The target was the PTS sugar transporter subunit IIB from Erysipelotrichaceae.

Target sequence: MICDIRIDDRLIHGQVCGFWIPHHNLQRIVIVDDEIIHDAQRKTALKFGCPDKCKLSIFSTDSAADKFNRKIDEGIRVMILCQSSIPLLKLYEKGYHFKEITVGNMASKPDSTRIRKTLFVSKEEKEAFIKLSEYGVKIISQMVPSEPREDIIDEIRKG

Starting binder sequence: GKKEKLLKLIDGMIKIFEKYKGPAYYKFKQFKEAVEKNQYKSESIYKLFAKIFVSVTKEVDKNPDLKKDEDYIYDRADEIFDLWRELRKEQ

Backbone model:
């Protein structure tokens, strides 16, 4: 089952390892990214940075859409993890439809607007969030499991 | 069992990279020898597998024949990694 579809640009880091893996009892994290799959050193670091109890896969948006439509998550507890809204929009438009995403950290970058203390959104990321929301996808801010879940699309639109 | 499945997957990767005889080919052969000897826990084997991922990614990106099969190659490499970690944990 897909336990969460999450944006956190730090990917495999302390909050995912310390809070989200145990919170969902995750057996696999699937990173979806069309650039990381070609970055040999970064892909390797991510594979070896993931705790032993949780398996890690890294797929392109094409491969992820195909695999999730074929139910590769059946019988296992999976989190889909992305660095931004852009690969999630691609995944959705390639035919893998989901109803909600959670947003954690998105660091400051050129031409980005600050939406929350640790949430900065570029023009392209904003456009992707808006399109996902137009498809009916809820955009929920939640840094750690103990925090309130907040729909933030209106703040993203204004930013 | 898991060791036999792991060795079959490694043999498949050796055959895929044999045409090119680049770094991935030789590193998979080295890794096969370690698996045959039940050497799962050494730091040198862990570092060898890190180098395998780097070599596989680089060689797939530069070889059009490999790139056509990149999903298959990456899926098999992940499967090898997962099985090796399971066997390592059972030691």
């Amino acid at each position: 089952m897909i336990c969460d579809i999450r944006i956190d640009d730090r990917l495999i880091h302390g909050q995912v390892c310390g809070f989200w893996i145990p919170h969902h009892n995750l057996q696999r994290i699937v990173i979806v990214d069309d650039e990381i799959i070609h970055d040999a050193q970064r892909k390797t670091a991510l594979k070896f940075g993931c705790p032993d109890k949780c398996k890690l896969s890294i797929f392109s948006t094409d491969s992820a859409a195909d695999k999730f439509n074929r139910k590769i998550d059946e019988g296992i507890r999976v989190m889909i993890l992305c660095q931004s809204s852009i690969p999630l929009l691609k995944l959705y438009e390639k035919g893998y439809h989901f109803k909600e995403i959670t947003v954690g950290n998105m660091a400051s970058k050129p031409d980005s607007t600050r939406i929350r203390k640790t949430l900065f959104v570029s023009k392209e990321e904003k456009e992707a969030f808006i399109k996902l929301s137009e498809y009916g996808v809820k955009i929920i801010s939640q840094m750690v499991p103990s925090e309130p879940r907040e729909d933030i699309i209106d703040e993203i639109r204004k930013g | 069992g898991k060791k036999e499945k792991l060795l079959k997957l490694i043999d498949g990767m050796i055959k895929i990279f044999e045409k090119y005889k680049g770094p991935a080919y030789y590193k998979f052969k080295q890794f096969k020898e370690a698996v045959e000897k039940n050497q799962y826990k050494s730091e040198s084997i862990y570092k060898l597998f890190a180098k395998i991922f780097v070599s596989v990614t680089k060689e797939v990106d530069k070889n059009p024949d490999l790139k056509k099969d990149e999903d298959y190659i990456y899926d098999r490499a992940d499967e090898i990694f997962d099985l090796w970690r399971e066997l390592r944990k059972e030691q």

Every structure and binding outcome described here was computed, not measured in an experiment.

The first mutant, p.Glu70Ile, was predicted to impair binding severely. In the starting design, Glu70 on binder helix 4 only grazed target His38; with isoleucine there, the binder could not be placed reliably. So slight a contact did not explain so large a loss. The starting design remained the incumbent, the best design so far.

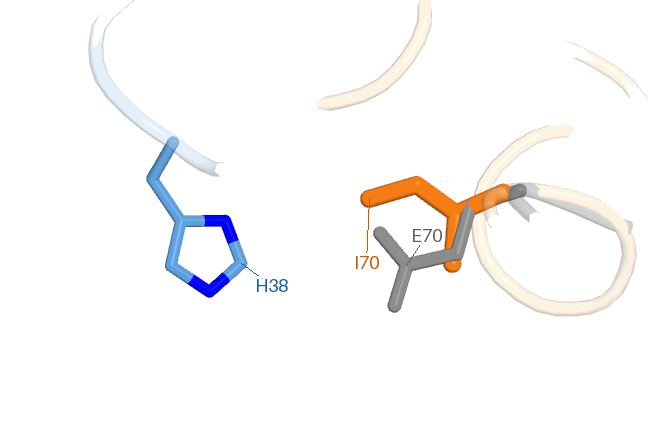
The p.Glu70Ile substitution beside target His38, with the old side chain in gray, the new one in orange and the target in blue. The close-ups each come from a single predicted structure, whose polar contacts are dashed; some don't hold up in repeat predictions, and the text doesn't count them.

With p.Val54Lys, predicted affinity fell sharply. Val54 on binder helix 3 had rested against target Ala40 and Thr44, and the mutant had no dependable binding mode. That patch of small side chains probably suited a compact hydrophobic partner better than a long, charged one.

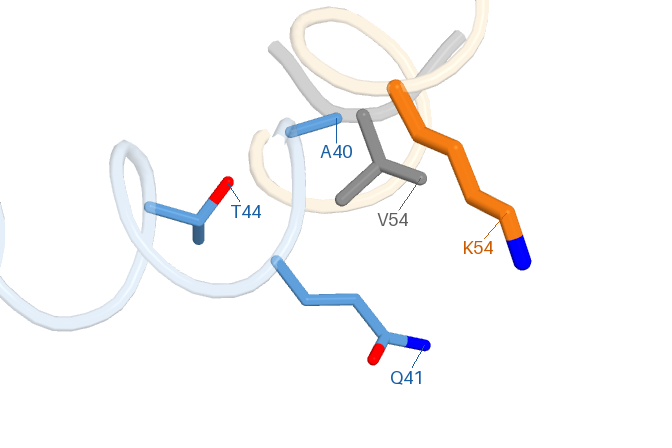
The p.Val54Lys substitution with target Ala40, Gln41 and Thr44.

The double mutant p.Glu70Asp + p.Asp71Gln was far less likely to bind, by the model. These helix 4 residues had merely brushed target His38 and Ser63, respectively, yet the docking became uncertain. The contacts offered no clear reason, and neither substitution could be blamed alone.

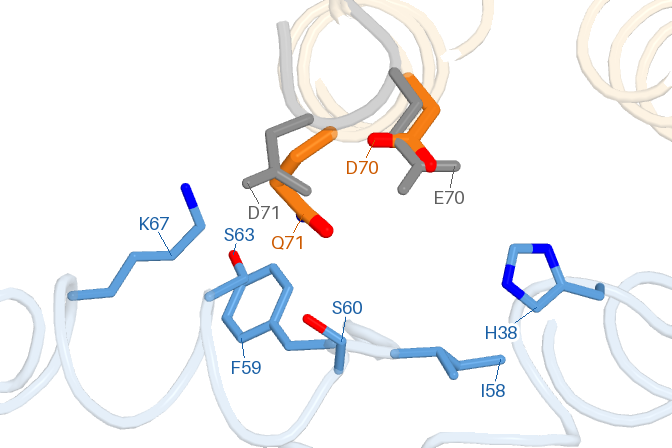
The p.Glu70Asp + p.Asp71Gln mutant laid onto the incumbent's pose, with target residues including His38, Ser63 and Lys67.

The substitution p.Asp78Gln was predicted to be strongly deleterious. Asp78 on binder helix 4 had formed a salt bridge with target Lys47, and no convincing complex emerged without it. Glutamine can form hydrogen bonds but is uncharged, which suggested that polarity alone was not enough here.

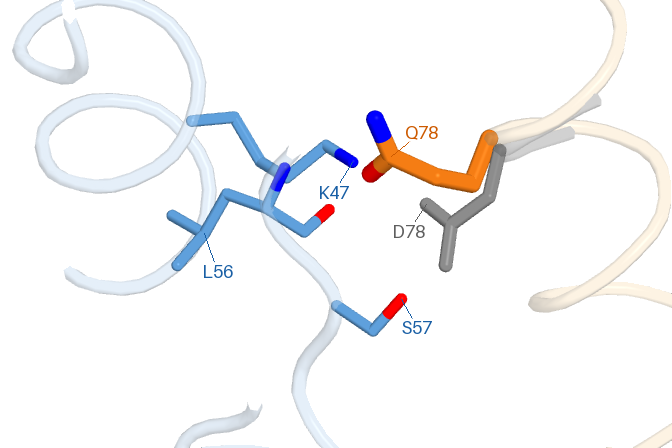
The p.Asp78Gln mutant laid onto the incumbent's pose, with target Lys47, Leu56 and Ser57.

One turn along the helix, p.Asp82Ser was expected to hurt binding badly. Binder Asp82 had made a salt bridge with target Arg28 and lain against target Lys55, whereas the mutant could not be positioned with confidence. A short, neutral serine presumably could not replace a carboxylate next to these basic side chains.

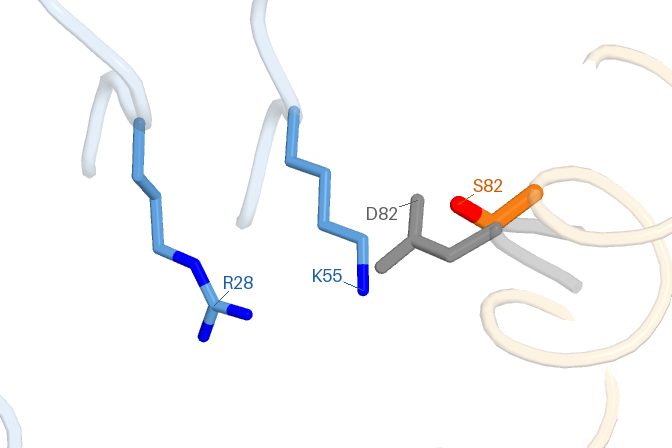
The p.Asp82Ser substitution with target Arg28 and Lys55.

For p.Lys67Arg + p.Phe81Arg, both on helix 4, predicted affinity dropped steeply. Binder Lys67 had scarcely reached target His38, while binder Phe81 had nestled against target Lys47 and Phe48. The mutant's placement was unresolved. Trading an aromatic ring for a positive charge beside a target lysine was the likelier cause, although the pair did not isolate it.

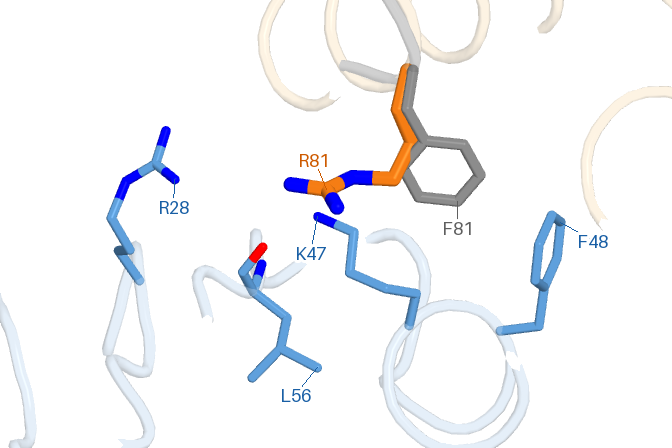
The p.Phe81Arg substitution laid onto the incumbent's pose, with target Arg28, Lys47, Phe48 and Leu56.

The mutant p.Arg88Asn was predicted to impair binding. Arg88, near the end of binder helix 4, had lightly touched target Asp52. Asparagine made no lasting contact, and elsewhere binder Phe53 lost its packing against target Phe48. The long, positive arginine may have offered a useful attraction to the aspartate even without close contact.

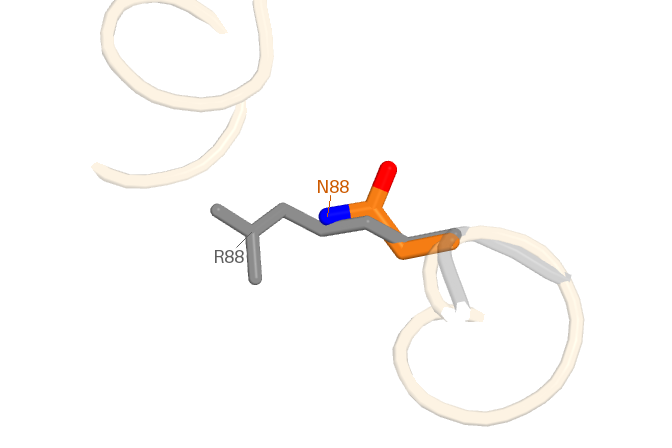
The p.Arg88Asn substitution, with the old binder laid onto the new pose and no target residue near enough to be drawn.

By the model, p.Glu70Gln + p.Phe81Ser was much less likely to bind. It altered the marginal contact with target His38 and removed the ring that had lain against target Lys47 and Phe48, leaving no trustworthy arrangement of the complex. Both mutants lacking binder Phe81 had now fared poorly, consistent with a need for the ring, but each carried a second substitution, and position 70 had been sensitive on its own.

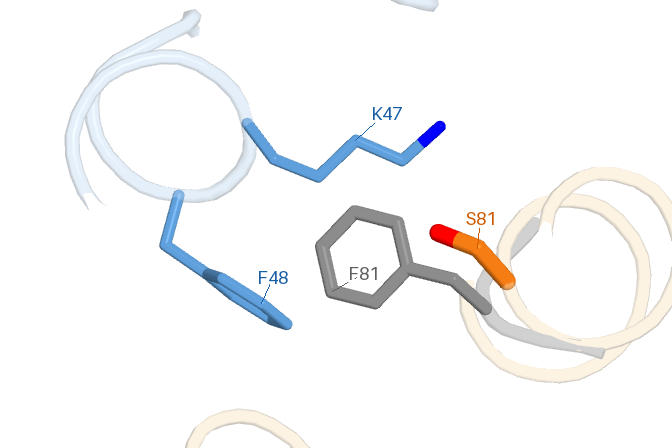
The p.Phe81Ser substitution with target Lys47 and Phe48.

The substitution p.Lys89Arg was predicted to improve binding. Lys89, at the end of binder helix 4, had made no persistent contact with the target. Arginine leaned against target Asp52 and hydrogen-bonded to its backbone, probably helped by the reach and multiple donors of its guanidinium group. This mutant became the incumbent, and Arg89 was carried forward.

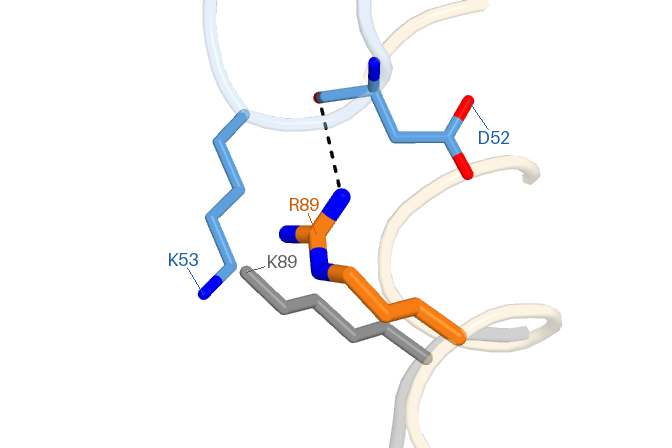
The p.Lys89Arg substitution with target Asp52 and Lys53.

On that background, p.Ala50Leu + p.Asp78Glu was predicted to be highly deleterious. Ala50 on binder helix 3 had sat against target Phe48, and binder Asp78 had paired with target Lys47; the mutant had no well-defined docking. Leucine might have crowded the ring, or the longer glutamate might have misplaced an otherwise conserved charge, but these effects could not be separated.

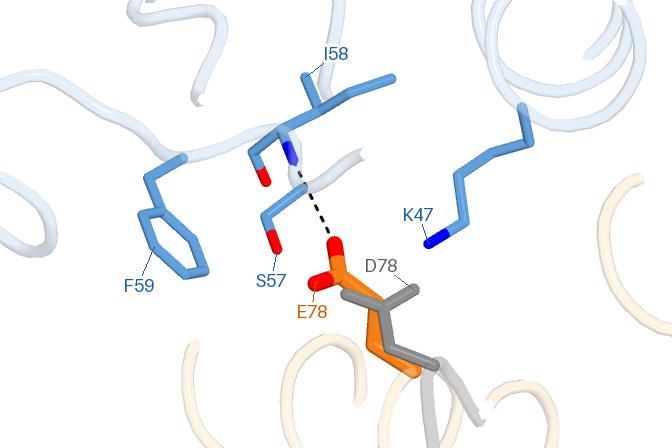
The p.Asp78Glu substitution with target Lys47, Ser57, Ile58 and Phe59.

With p.Asp82Val, predicted affinity fell far below the incumbent's. Valine could not reproduce the salt bridge to target Arg28, and the binder's position became uncertain. A polar and a hydrophobic replacement had now both done badly, pointing to the lost negative charge as the shared problem.

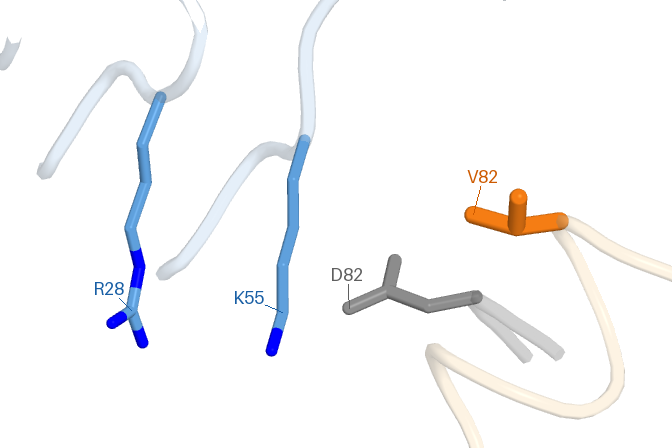
The p.Asp82Val substitution with target Arg28 and Lys55.

The pair p.Phe53Leu + p.Asp82Ala was expected to hurt binding. Phe53 on binder helix 3 had spanned target Thr44, Lys47 and Phe48, but leucine reached only Thr44. Alanine at position 82 gave up the contacts with target Arg28 and Lys55. Binder Thr57 also lost its packing against target Lys43, and binder Arg89 its hydrogen bond to target Asp52, although binder Asp71 gained contact with target Lys67. Either substitution could have contributed. The contacts did not explain why this loss was milder than those of the single Asp82 mutants.

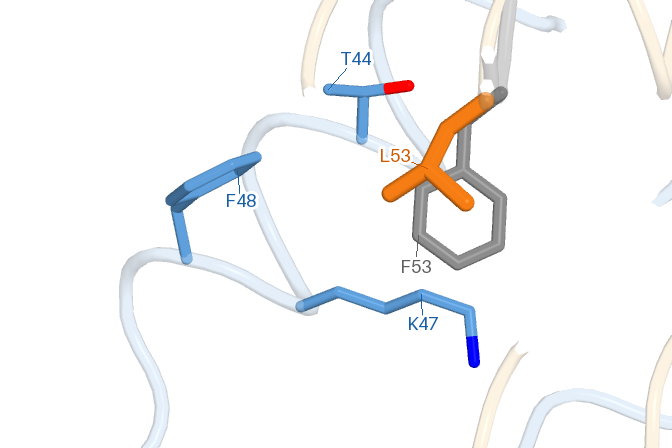
The p.Phe53Leu substitution with target Thr44, Lys47 and Phe48.

The mutant p.Asp61Asn was predicted to be beneficial. Asp61 on binder helix 3 had hydrogen-bonded to target His38; asparagine bonded to that residue's backbone and packed against it. Unlike a charged carboxylate, an amide can donate a hydrogen bond, which may have let this end of the helix settle better. Binder Lys58 also gained packing against target Ala40, while target His38 gained packing from binder Lys67 and a hydrogen bond from binder Glu70. The new incumbent carried Asn61 and Arg89.

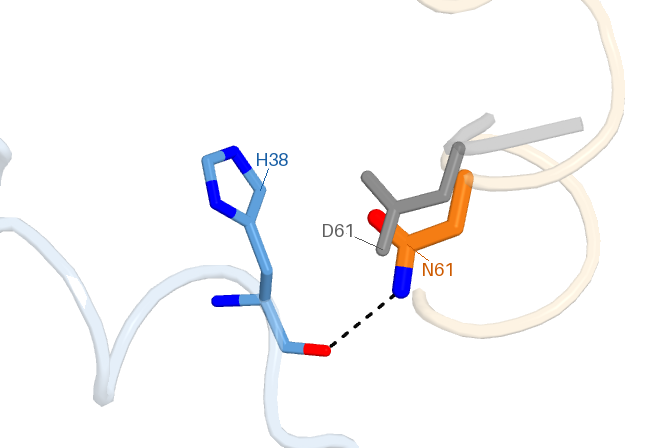
The p.Asp61Asn substitution with target His38.

Next, p.Ala50Glu was predicted to be neutral. Glutamate lay against target Phe48 as alanine had, while binder Val54 lost contact with target Ala40. Position 50 could evidently accommodate a larger side chain, so size alone there was an unlikely explanation for the earlier result with p.Ala50Leu + p.Asp78Glu. The incumbent kept Ala50.

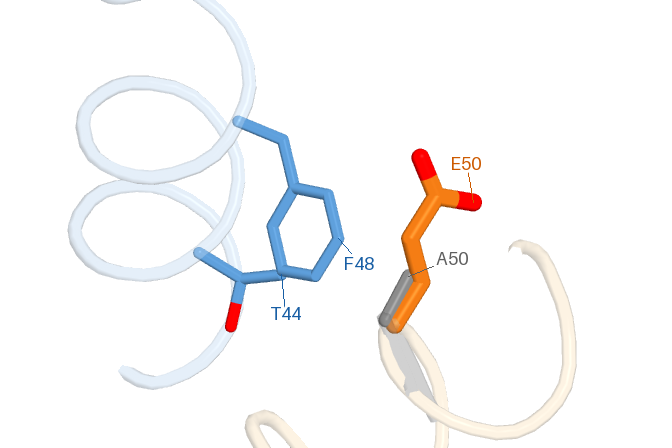
The p.Ala50Glu substitution with target Thr44 and Phe48.

With p.Tyr46Lys + p.Val54Ile, both on helix 3, predicted affinity rose. Lysine preserved tyrosine's contact with target Phe48, plausibly through its hydrocarbon stem. The incumbent's Val54 had touched target Ala40, Gln41 and Thr44, and isoleucine retained Ala40 and Thr44. Elsewhere, binder Trp84 gained packing against target Phe48, and binder Lys67 lost its packing against target His38. A slightly larger hydrophobic residue at position 54 may have fitted better, but neither substitution could be credited alone. Both were kept.

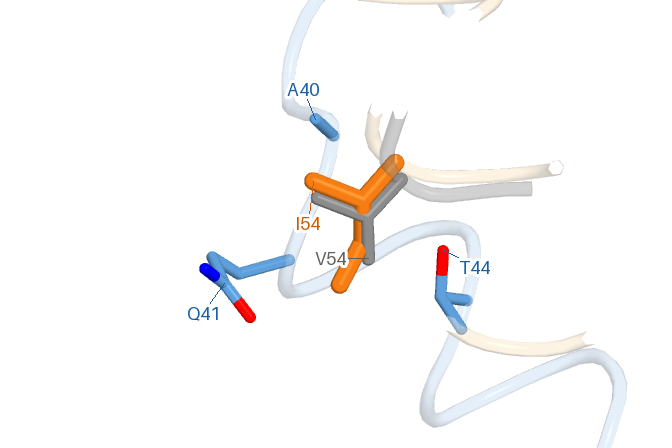
The p.Val54Ile substitution with target Ala40, Gln41 and Thr44.

The best design overall was therefore p.Tyr46Lys + p.Val54Ile + p.Asp61Asn + p.Lys89Arg. It was predicted to bind far better than the starting design, and its interface was modelled with confidence.

Final binder sequence: GKKEKLLKLIDGMIKIFEKYKGPAYYKFKQFKEAVEKNQYKSESIKKLFAKIFISVTKEVNKNPDLKKDEDYIYDRADEIFDLWRELRREQ

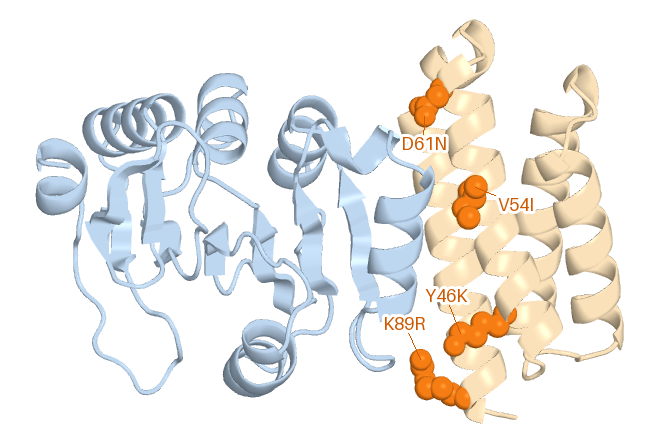
The whole final complex, with the target in pale blue, the binder in pale orange and the side chains that differ from the start as orange spheres.

Taken together, the predictions favored a binder with a hydrophobic center flanked by well-placed polar groups. In the center, binder Phe53 and Phe81 laid aromatic rings against target Lys47 and Phe48, with binder Lys46, Ala50 and Trp84 also surrounding Phe48. A branched hydrophobic residue at binder position 54 covered target Ala40 and Thr44. At one edge, hydrogen bonds joined binder Asn61 and Glu70 to target His38, and binder Thr57 to target Lys43.

Along helix 4, the predictions favored complementary charges: binder Asp75, Asp78, Asp82 and Glu86 met target Lys67, Lys47, Arg28 and Lys55, respectively, and binder Arg85, Arg88 and Arg89 gathered around target Asp52. The binder changes they disfavored were neutralizing Asp78, Asp82 or Arg88, placing lysine at position 54 or isoleucine at position 70, and, on the weaker evidence of double mutants, removing the ring of Phe53 or Phe81.